Client: A proline sits in a loop of my target, the preprotein translocase subunit SecB from an unclassified Psychrobacter, and a 94-residue minibinder is modelled against it.

Target: MKHHPIQLKSIQIKKLYLEVFNKSLSDKEDFDVDLQFKIGSKLPEDNKDIIIVNFICNVQKVEGFQIEVNLFGIFEIEGEFPRDKVEHWAHHNAPLILLPYVRENVASLCVRSDLDFHLPLIEVPTFRYEK

Starting binder: GRRILSLEEIEEKMRRLAEKMLELVESGKLSEEKLERAEELYNKASKDEPGIYFFFGKRGNIIEGRFHIRKPPETEEEKEKATEYLDFMDEILN

How do they meet?

Consultant: That proline, SecB's Pro125, lies against the binder's first helix, which also reaches SecB's His88, His91 and His92. The binder's second strand pairs with SecB's strand from Val33 to Ile39. Every structure and every effect on binding here comes from computation, with no experiment behind it.

Client: Taking the start as the incumbent, what do L22K and K71L do?

Consultant: They make a far poorer predicted binder. The binder's helical Leu22 rests on SecB's His92 and Pro125, and its loop residue Lys71 on Phe31. With the mutations, no reliable pose emerges. Burying a charge at 22 is a plausible cause, though it isn't tested alone.

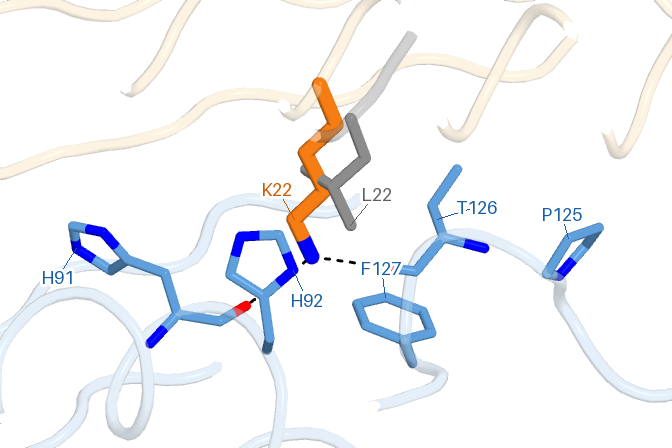
L22K near SecB's His92 and Pro125, with the old side chain gray, the new one orange and target residues blue. Here and below, any dashes link polar atoms that lie close in one sampled model; the description keeps to bonds found in a majority of the models.

Client: And R15L with R66M?

Consultant: That design is a poorer predicted binder. Helix position 15 swaps likely repulsion from SecB's Arg128 for packing on it and Pro125, while strand position 66 moves from SecB's Gln36 to Lys38. The strand pairing slips by two residues and the binder's Asn61 loses its hydrogen bonds, which may outweigh the relief.

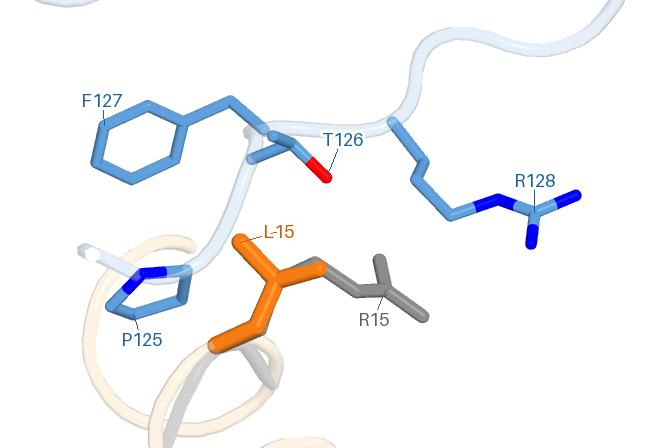
R15L beside SecB's Pro125 and Arg128, with the old binder laid onto the new pose.

Client: What about E26H and I63M?

Consultant: The result is a comparable predicted binder. In the helix, histidine removes a negative charge near SecB's Glu87 but gives up packing on His91 and His92, possibly an even trade. In the strand, Met63 keeps isoleucine's contacts with SecB's Ile39 and His91.

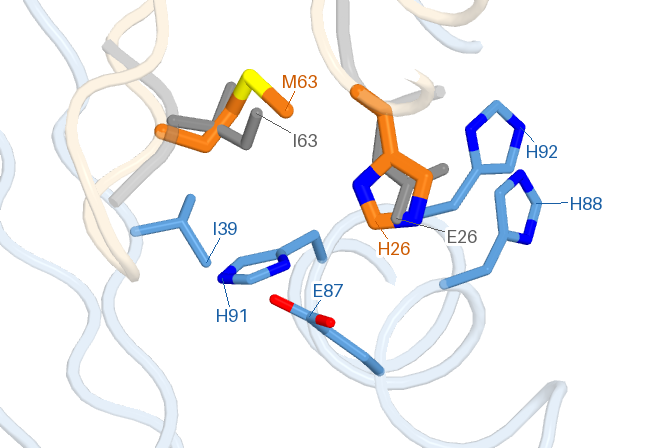
E26H and I63M with SecB's Ile39, Glu87, His88, His91 and His92.

Client: How do I69K and R70I fare?

Consultant: They give a poorer predicted binder. At the strand's end, Lys69 keeps its backbone bond to SecB's Val33 but loses isoleucine's packing on Leu35 and Pro120. Ile70 cannot form arginine's salt bridge to SecB's Asp32. This stretch seems to suit a hydrophobic residue followed by a cation.

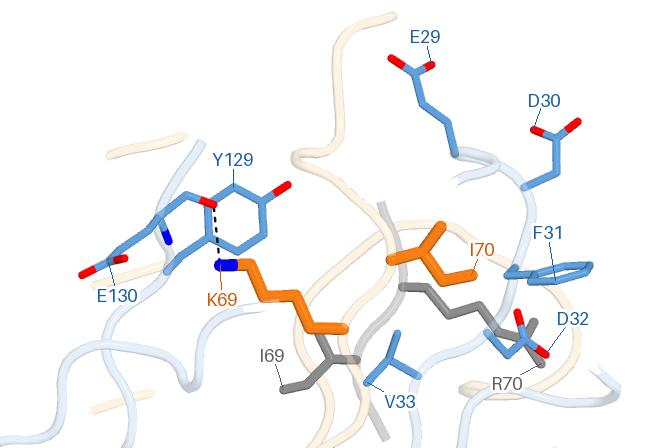
I69K and R70I near SecB's Phe31, Asp32 and Val33.

Client: Suppose we take E23T and I52V?

Consultant: We get neither a better nor a poorer predicted binder. The shorter Thr23 drops the helix's hydrogen bond to SecB's His88. Val52, in the first strand, still leans on SecB's Tyr129 and adds a backbone bond to it, perhaps compensating.

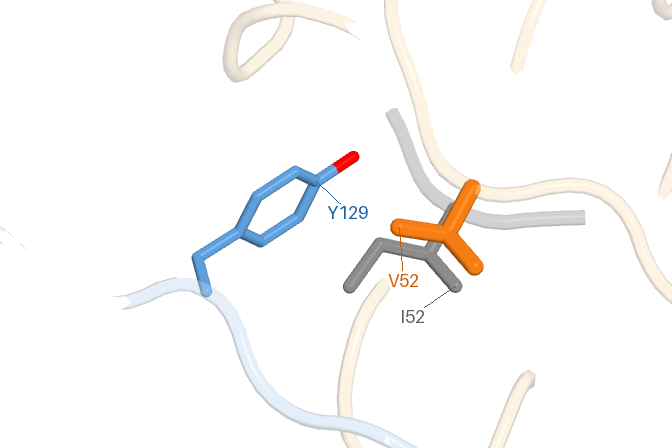
I52V beside SecB's Tyr129.

Client: What comes of L22Q and R66Q?

Consultant: A far poorer predicted binder. Leu22 normally covers SecB's His92 and Pro125, and Arg66 lies on Gln36, but this design finds no dependable placement. Two polar replacements at 22 now suggest a need for hydrophobic packing, although losing Arg66 could also matter.

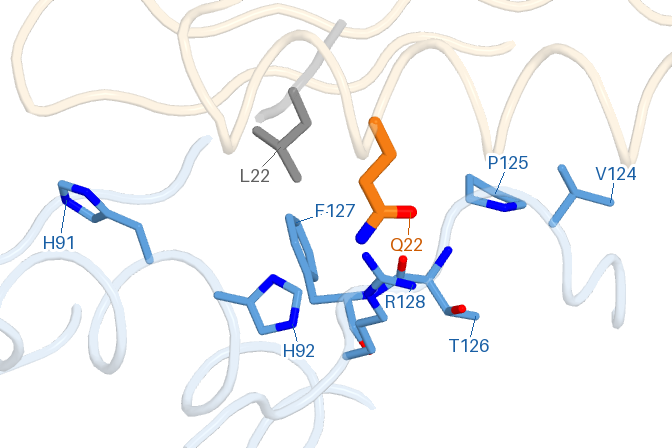
L22Q near SecB's His92, Val124 and Pro125.

Client: And I62M with K71N?

Consultant: This is an equivalent predicted binder. Met62 settles along SecB's strand from Lys38 to Gly40, which isoleucine only grazes, and Asn71 trades packing on Phe31 for bonds to its backbone. Meanwhile the binder's Glu26 leaves Glu87, His88 and His91, so gains and losses may cancel.

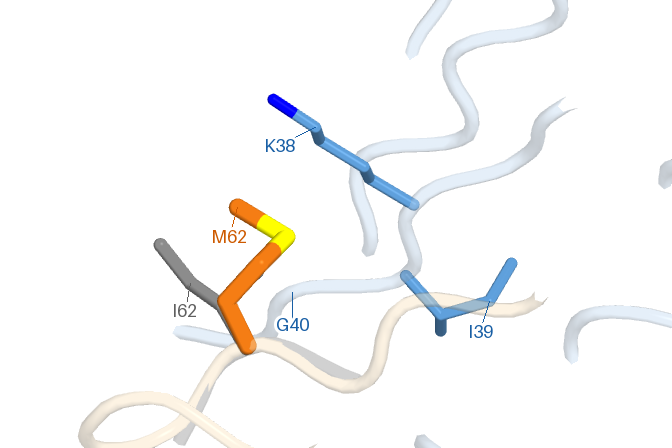
I62M alongside SecB's Lys38, Ile39 and Gly40.

Client: What happens with E26I and K71R?

Consultant: The design is a far better predicted binder and becomes the incumbent. Ile26 keeps the packing on SecB's His88, His91 and His92 without a negative charge near Glu87. Arg71 only brushes the target, though neighbouring Arg70 gains a salt bridge to SecB's Asp34. Shedding repulsion while still covering the histidines is a likely explanation, but the two mutations cannot be separated.

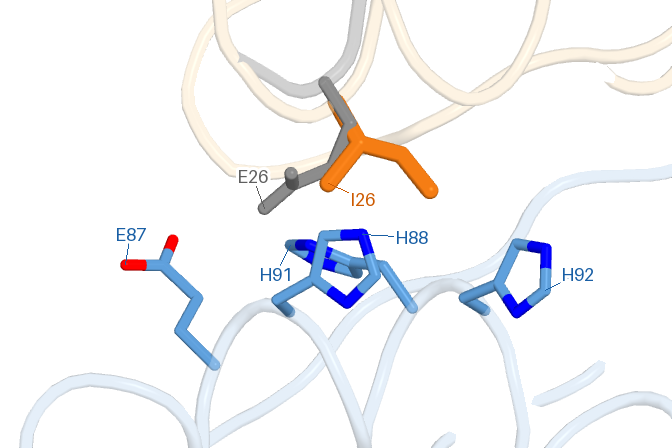
E26I among SecB's Glu87, His88, His91 and His92.

Client: Building on that, I63Y and E64Q?

Consultant: Together they yield a far poorer predicted binder. The pose changes, with Tyr63 pairing to SecB's Phe37 instead of Ile39. Gln64 loses glutamate's hydrogen bond to SecB's Gln36 and its packing on Lys38. The ring may be too bulky for the original strand alignment.

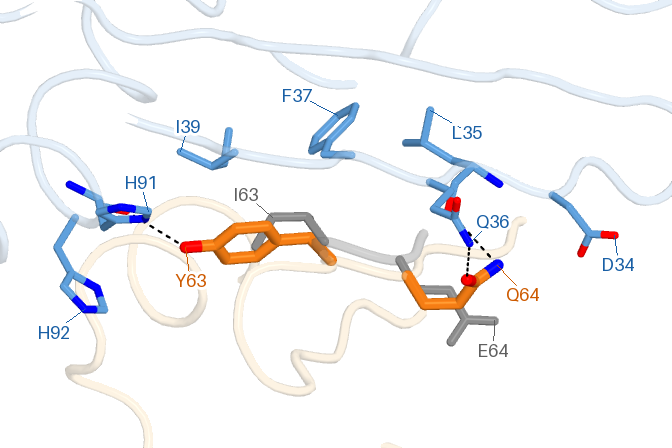
I63Y and E64Q near SecB's Gln36, Phe37, Ile39 and His91, with the old binder laid onto the new pose.

Client: And E64Q with G65Y?

Consultant: That is much the same predicted binder as the incumbent. Gln64 again loses its hold, but Tyr65 keeps the backbone bond to SecB's Phe37 and adds packing on Phe37 and Ile39, impossible for glycine's missing side chain. Since E64Q is tolerated here, Tyr63 looks the likelier cause of the previous drop.

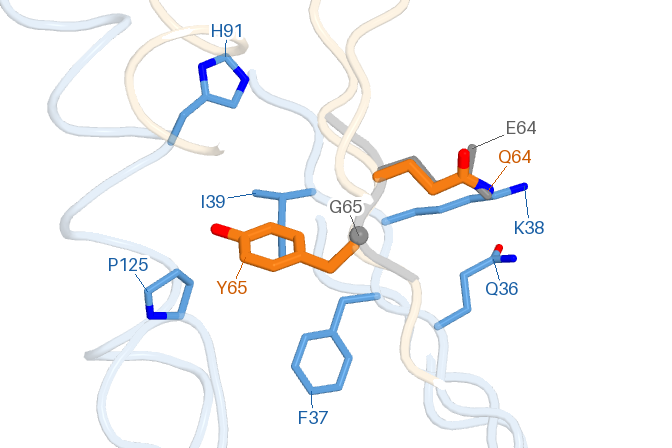
G65Y and E64Q with SecB's Gln36, Phe37, Lys38 and Ile39.

Client: How about F67Y and I69Y?

Consultant: A poorer predicted binder results. Both strand positions keep their backbone pairing. Tyr67 bonds to the backbone of SecB's Pro125 but leaves Phe127, and Tyr69 loses Leu35. This hydrophobic patch probably prefers side chains without hydroxyls.

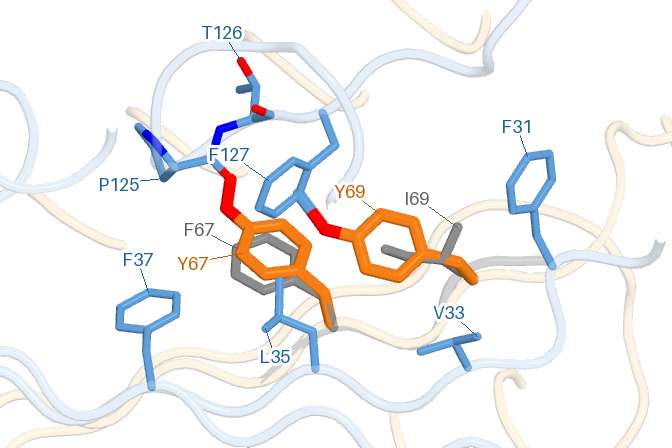
F67Y and I69Y near SecB's Leu35, Phe37, Pro125 and Phe127.

Client: What do I52L and R70K change?

Consultant: They leave a similar predicted binder. Leu52 exchanges packing on SecB's Phe127 and Tyr129 for a backbone bond to Tyr129. Lys70 bridges to SecB's Asp32 rather than Asp34, so either cation appears to suit this acidic stretch.

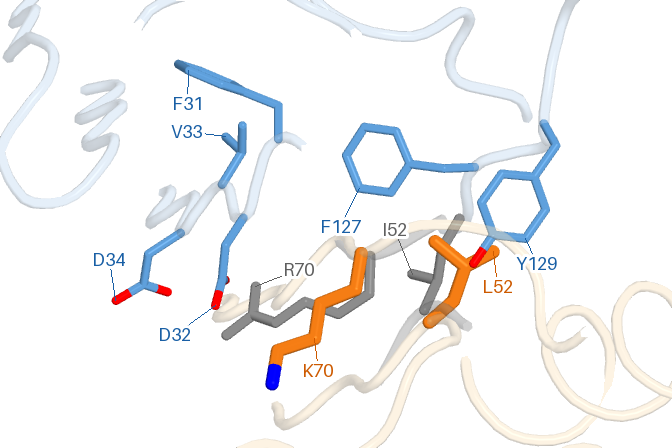
R70K and I52L near SecB's Asp32, Asp34, Phe127 and Tyr129.

Client: And I52P with I63L?

Consultant: These produce a poorer predicted binder. Pro52 still touches SecB's Phe127 and Tyr129, and Leu63 keeps its contacts with Ile39 and His91, so local packing doesn't explain it. The binder's Arg70 does lose its bonds, including the bridge to Asp34. Proline, lacking a backbone NH, may unsettle the first strand.

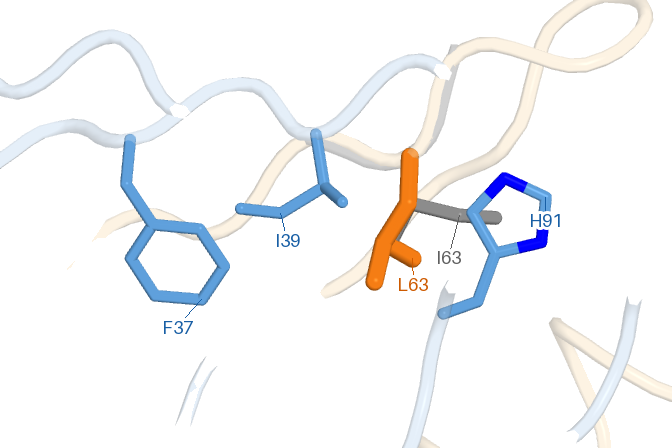
I63L with SecB's Phe37, Ile39 and His91.

Client: Where do K58R and H68K leave us?

Consultant: With a better predicted binder, our new incumbent. On the first strand, Arg58 forms a salt bridge with SecB's Glu87, which the incumbent's lysine scarcely reaches. On the second, Lys68 loses histidine's packing on SecB's Asp34. The bridge is the clearer gain, though a positive charge near Asp34 might contribute.

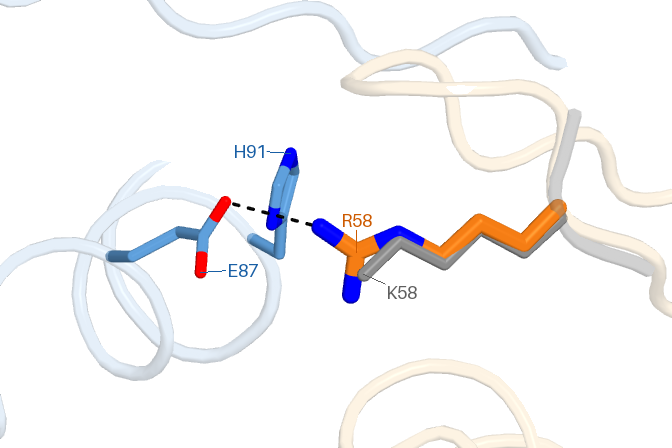
K58R beside SecB's Glu87 and His91.

Client: What about I52L and G65M?

Consultant: This pair also makes a better predicted binder and is carried forward. Met65 keeps the backbone pairing and packs on SecB's Phe37 and Pro125. Leu52 adds Phe127 to its contact with Tyr129, and the binder's Glu19 gains a hydrogen bond to His92. Flexible methionine plausibly fills space that glycine leaves empty, but neither mutation is tested alone.

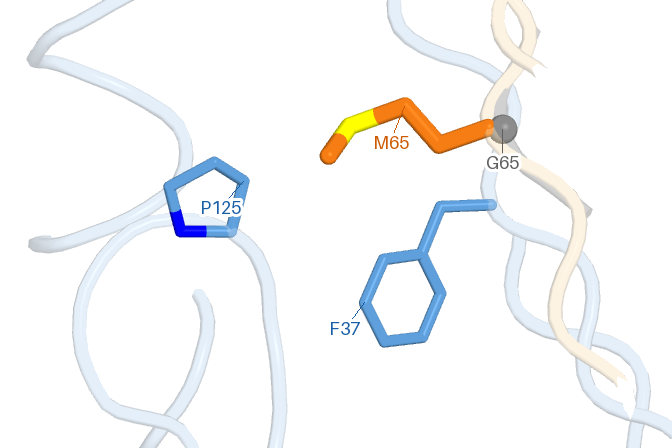
G65M with SecB's Phe37 and Pro125.

Client: And E19R with E64K?

Consultant: Reversing those charges gives a poorer predicted binder. The pose shifts, and Arg19 meets SecB's Leu121 in place of His92 and Val124. Lys64 loses the bond to SecB's Gln36 and the packing on Lys38, which it may repel. Both glutamates seem to help position the binder.

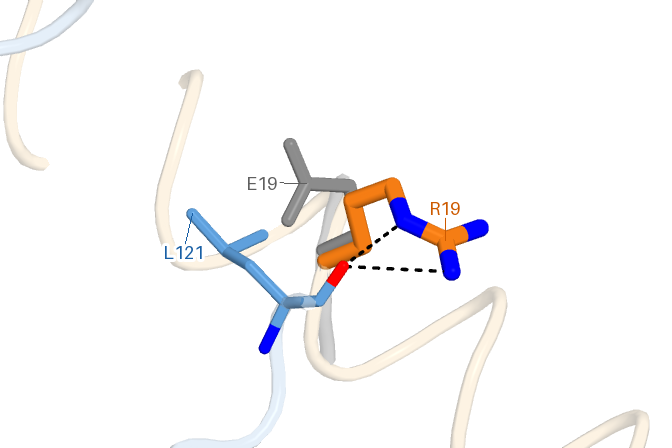
E19R beside SecB's Leu121, with the old binder laid onto the new pose.

Client: How do A18F and L22F do?

Consultant: The design is a far poorer predicted binder. Ala18 and Leu22 both sit against SecB's Pro125, whereas Phe18 makes no consistent contact and Phe22 only skims Leu96. The helix also loses its hold on SecB's Arg128 and Tyr129. The rings are probably too large, so hydrophobicity alone seems insufficient.

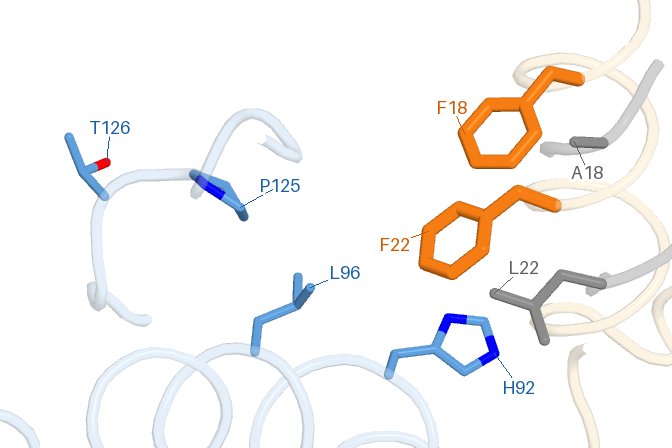
L22F and A18F near SecB's His92, Leu96 and Pro125.

Client: Which design is best overall?

Consultant: The incumbent, carrying E26I, I52L, K58R, G65M, H68K and K71R. It is a far better predicted binder than the start, with a confidently modelled interface.

Its sequence: GRRILSLEEIEEKMRRLAEKMLELVISGKLSEEKLERAEELYNKASKDEPGLYFFFGRRGNIIEMRFKIRRPPETEEEKEKATEYLDFMDEILN

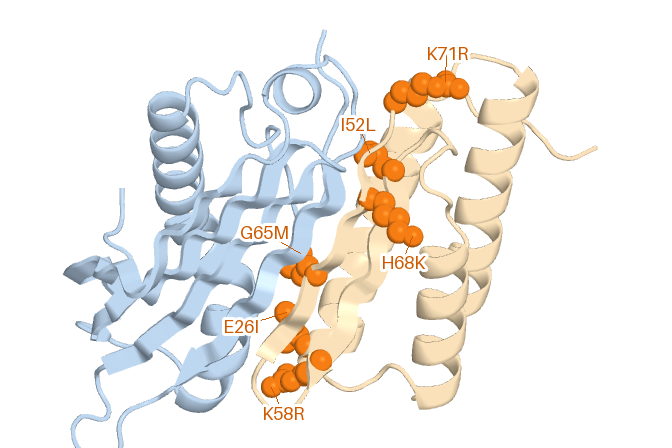
The whole final complex, with SecB pale blue, the binder pale orange and side chains that differ from the start as orange spheres.

Client: So what does this target want?

Consultant: The predictions favor a strand held in register with SecB's Val33 to Ile39, offering Ile63, Met65, Phe67 and Ile69 to the mostly hydrophobic surface of Leu35, Phe37, His91, Pro125 and Phe127. On the binder's helix, they favor small Ala18 and aliphatic Leu22 against Pro125, and uncharged Ile26 over the histidines. An aliphatic residue at 52 suits SecB's Phe127 and Tyr129.

Around these, they favor Arg58 opposite SecB's Glu87, a cation at 70 by Asp32 and Asp34, and glutamates at 19 and 64 bonding to His92 and Gln36. Because the mutations come in pairs, individual preferences remain inferences. The predictions argue against polar residues at 22, bulky rings at 18, 22 and 63, tyrosines at 67 and 69, lysine at 69, proline at 52, and changes that shift the strand pairing.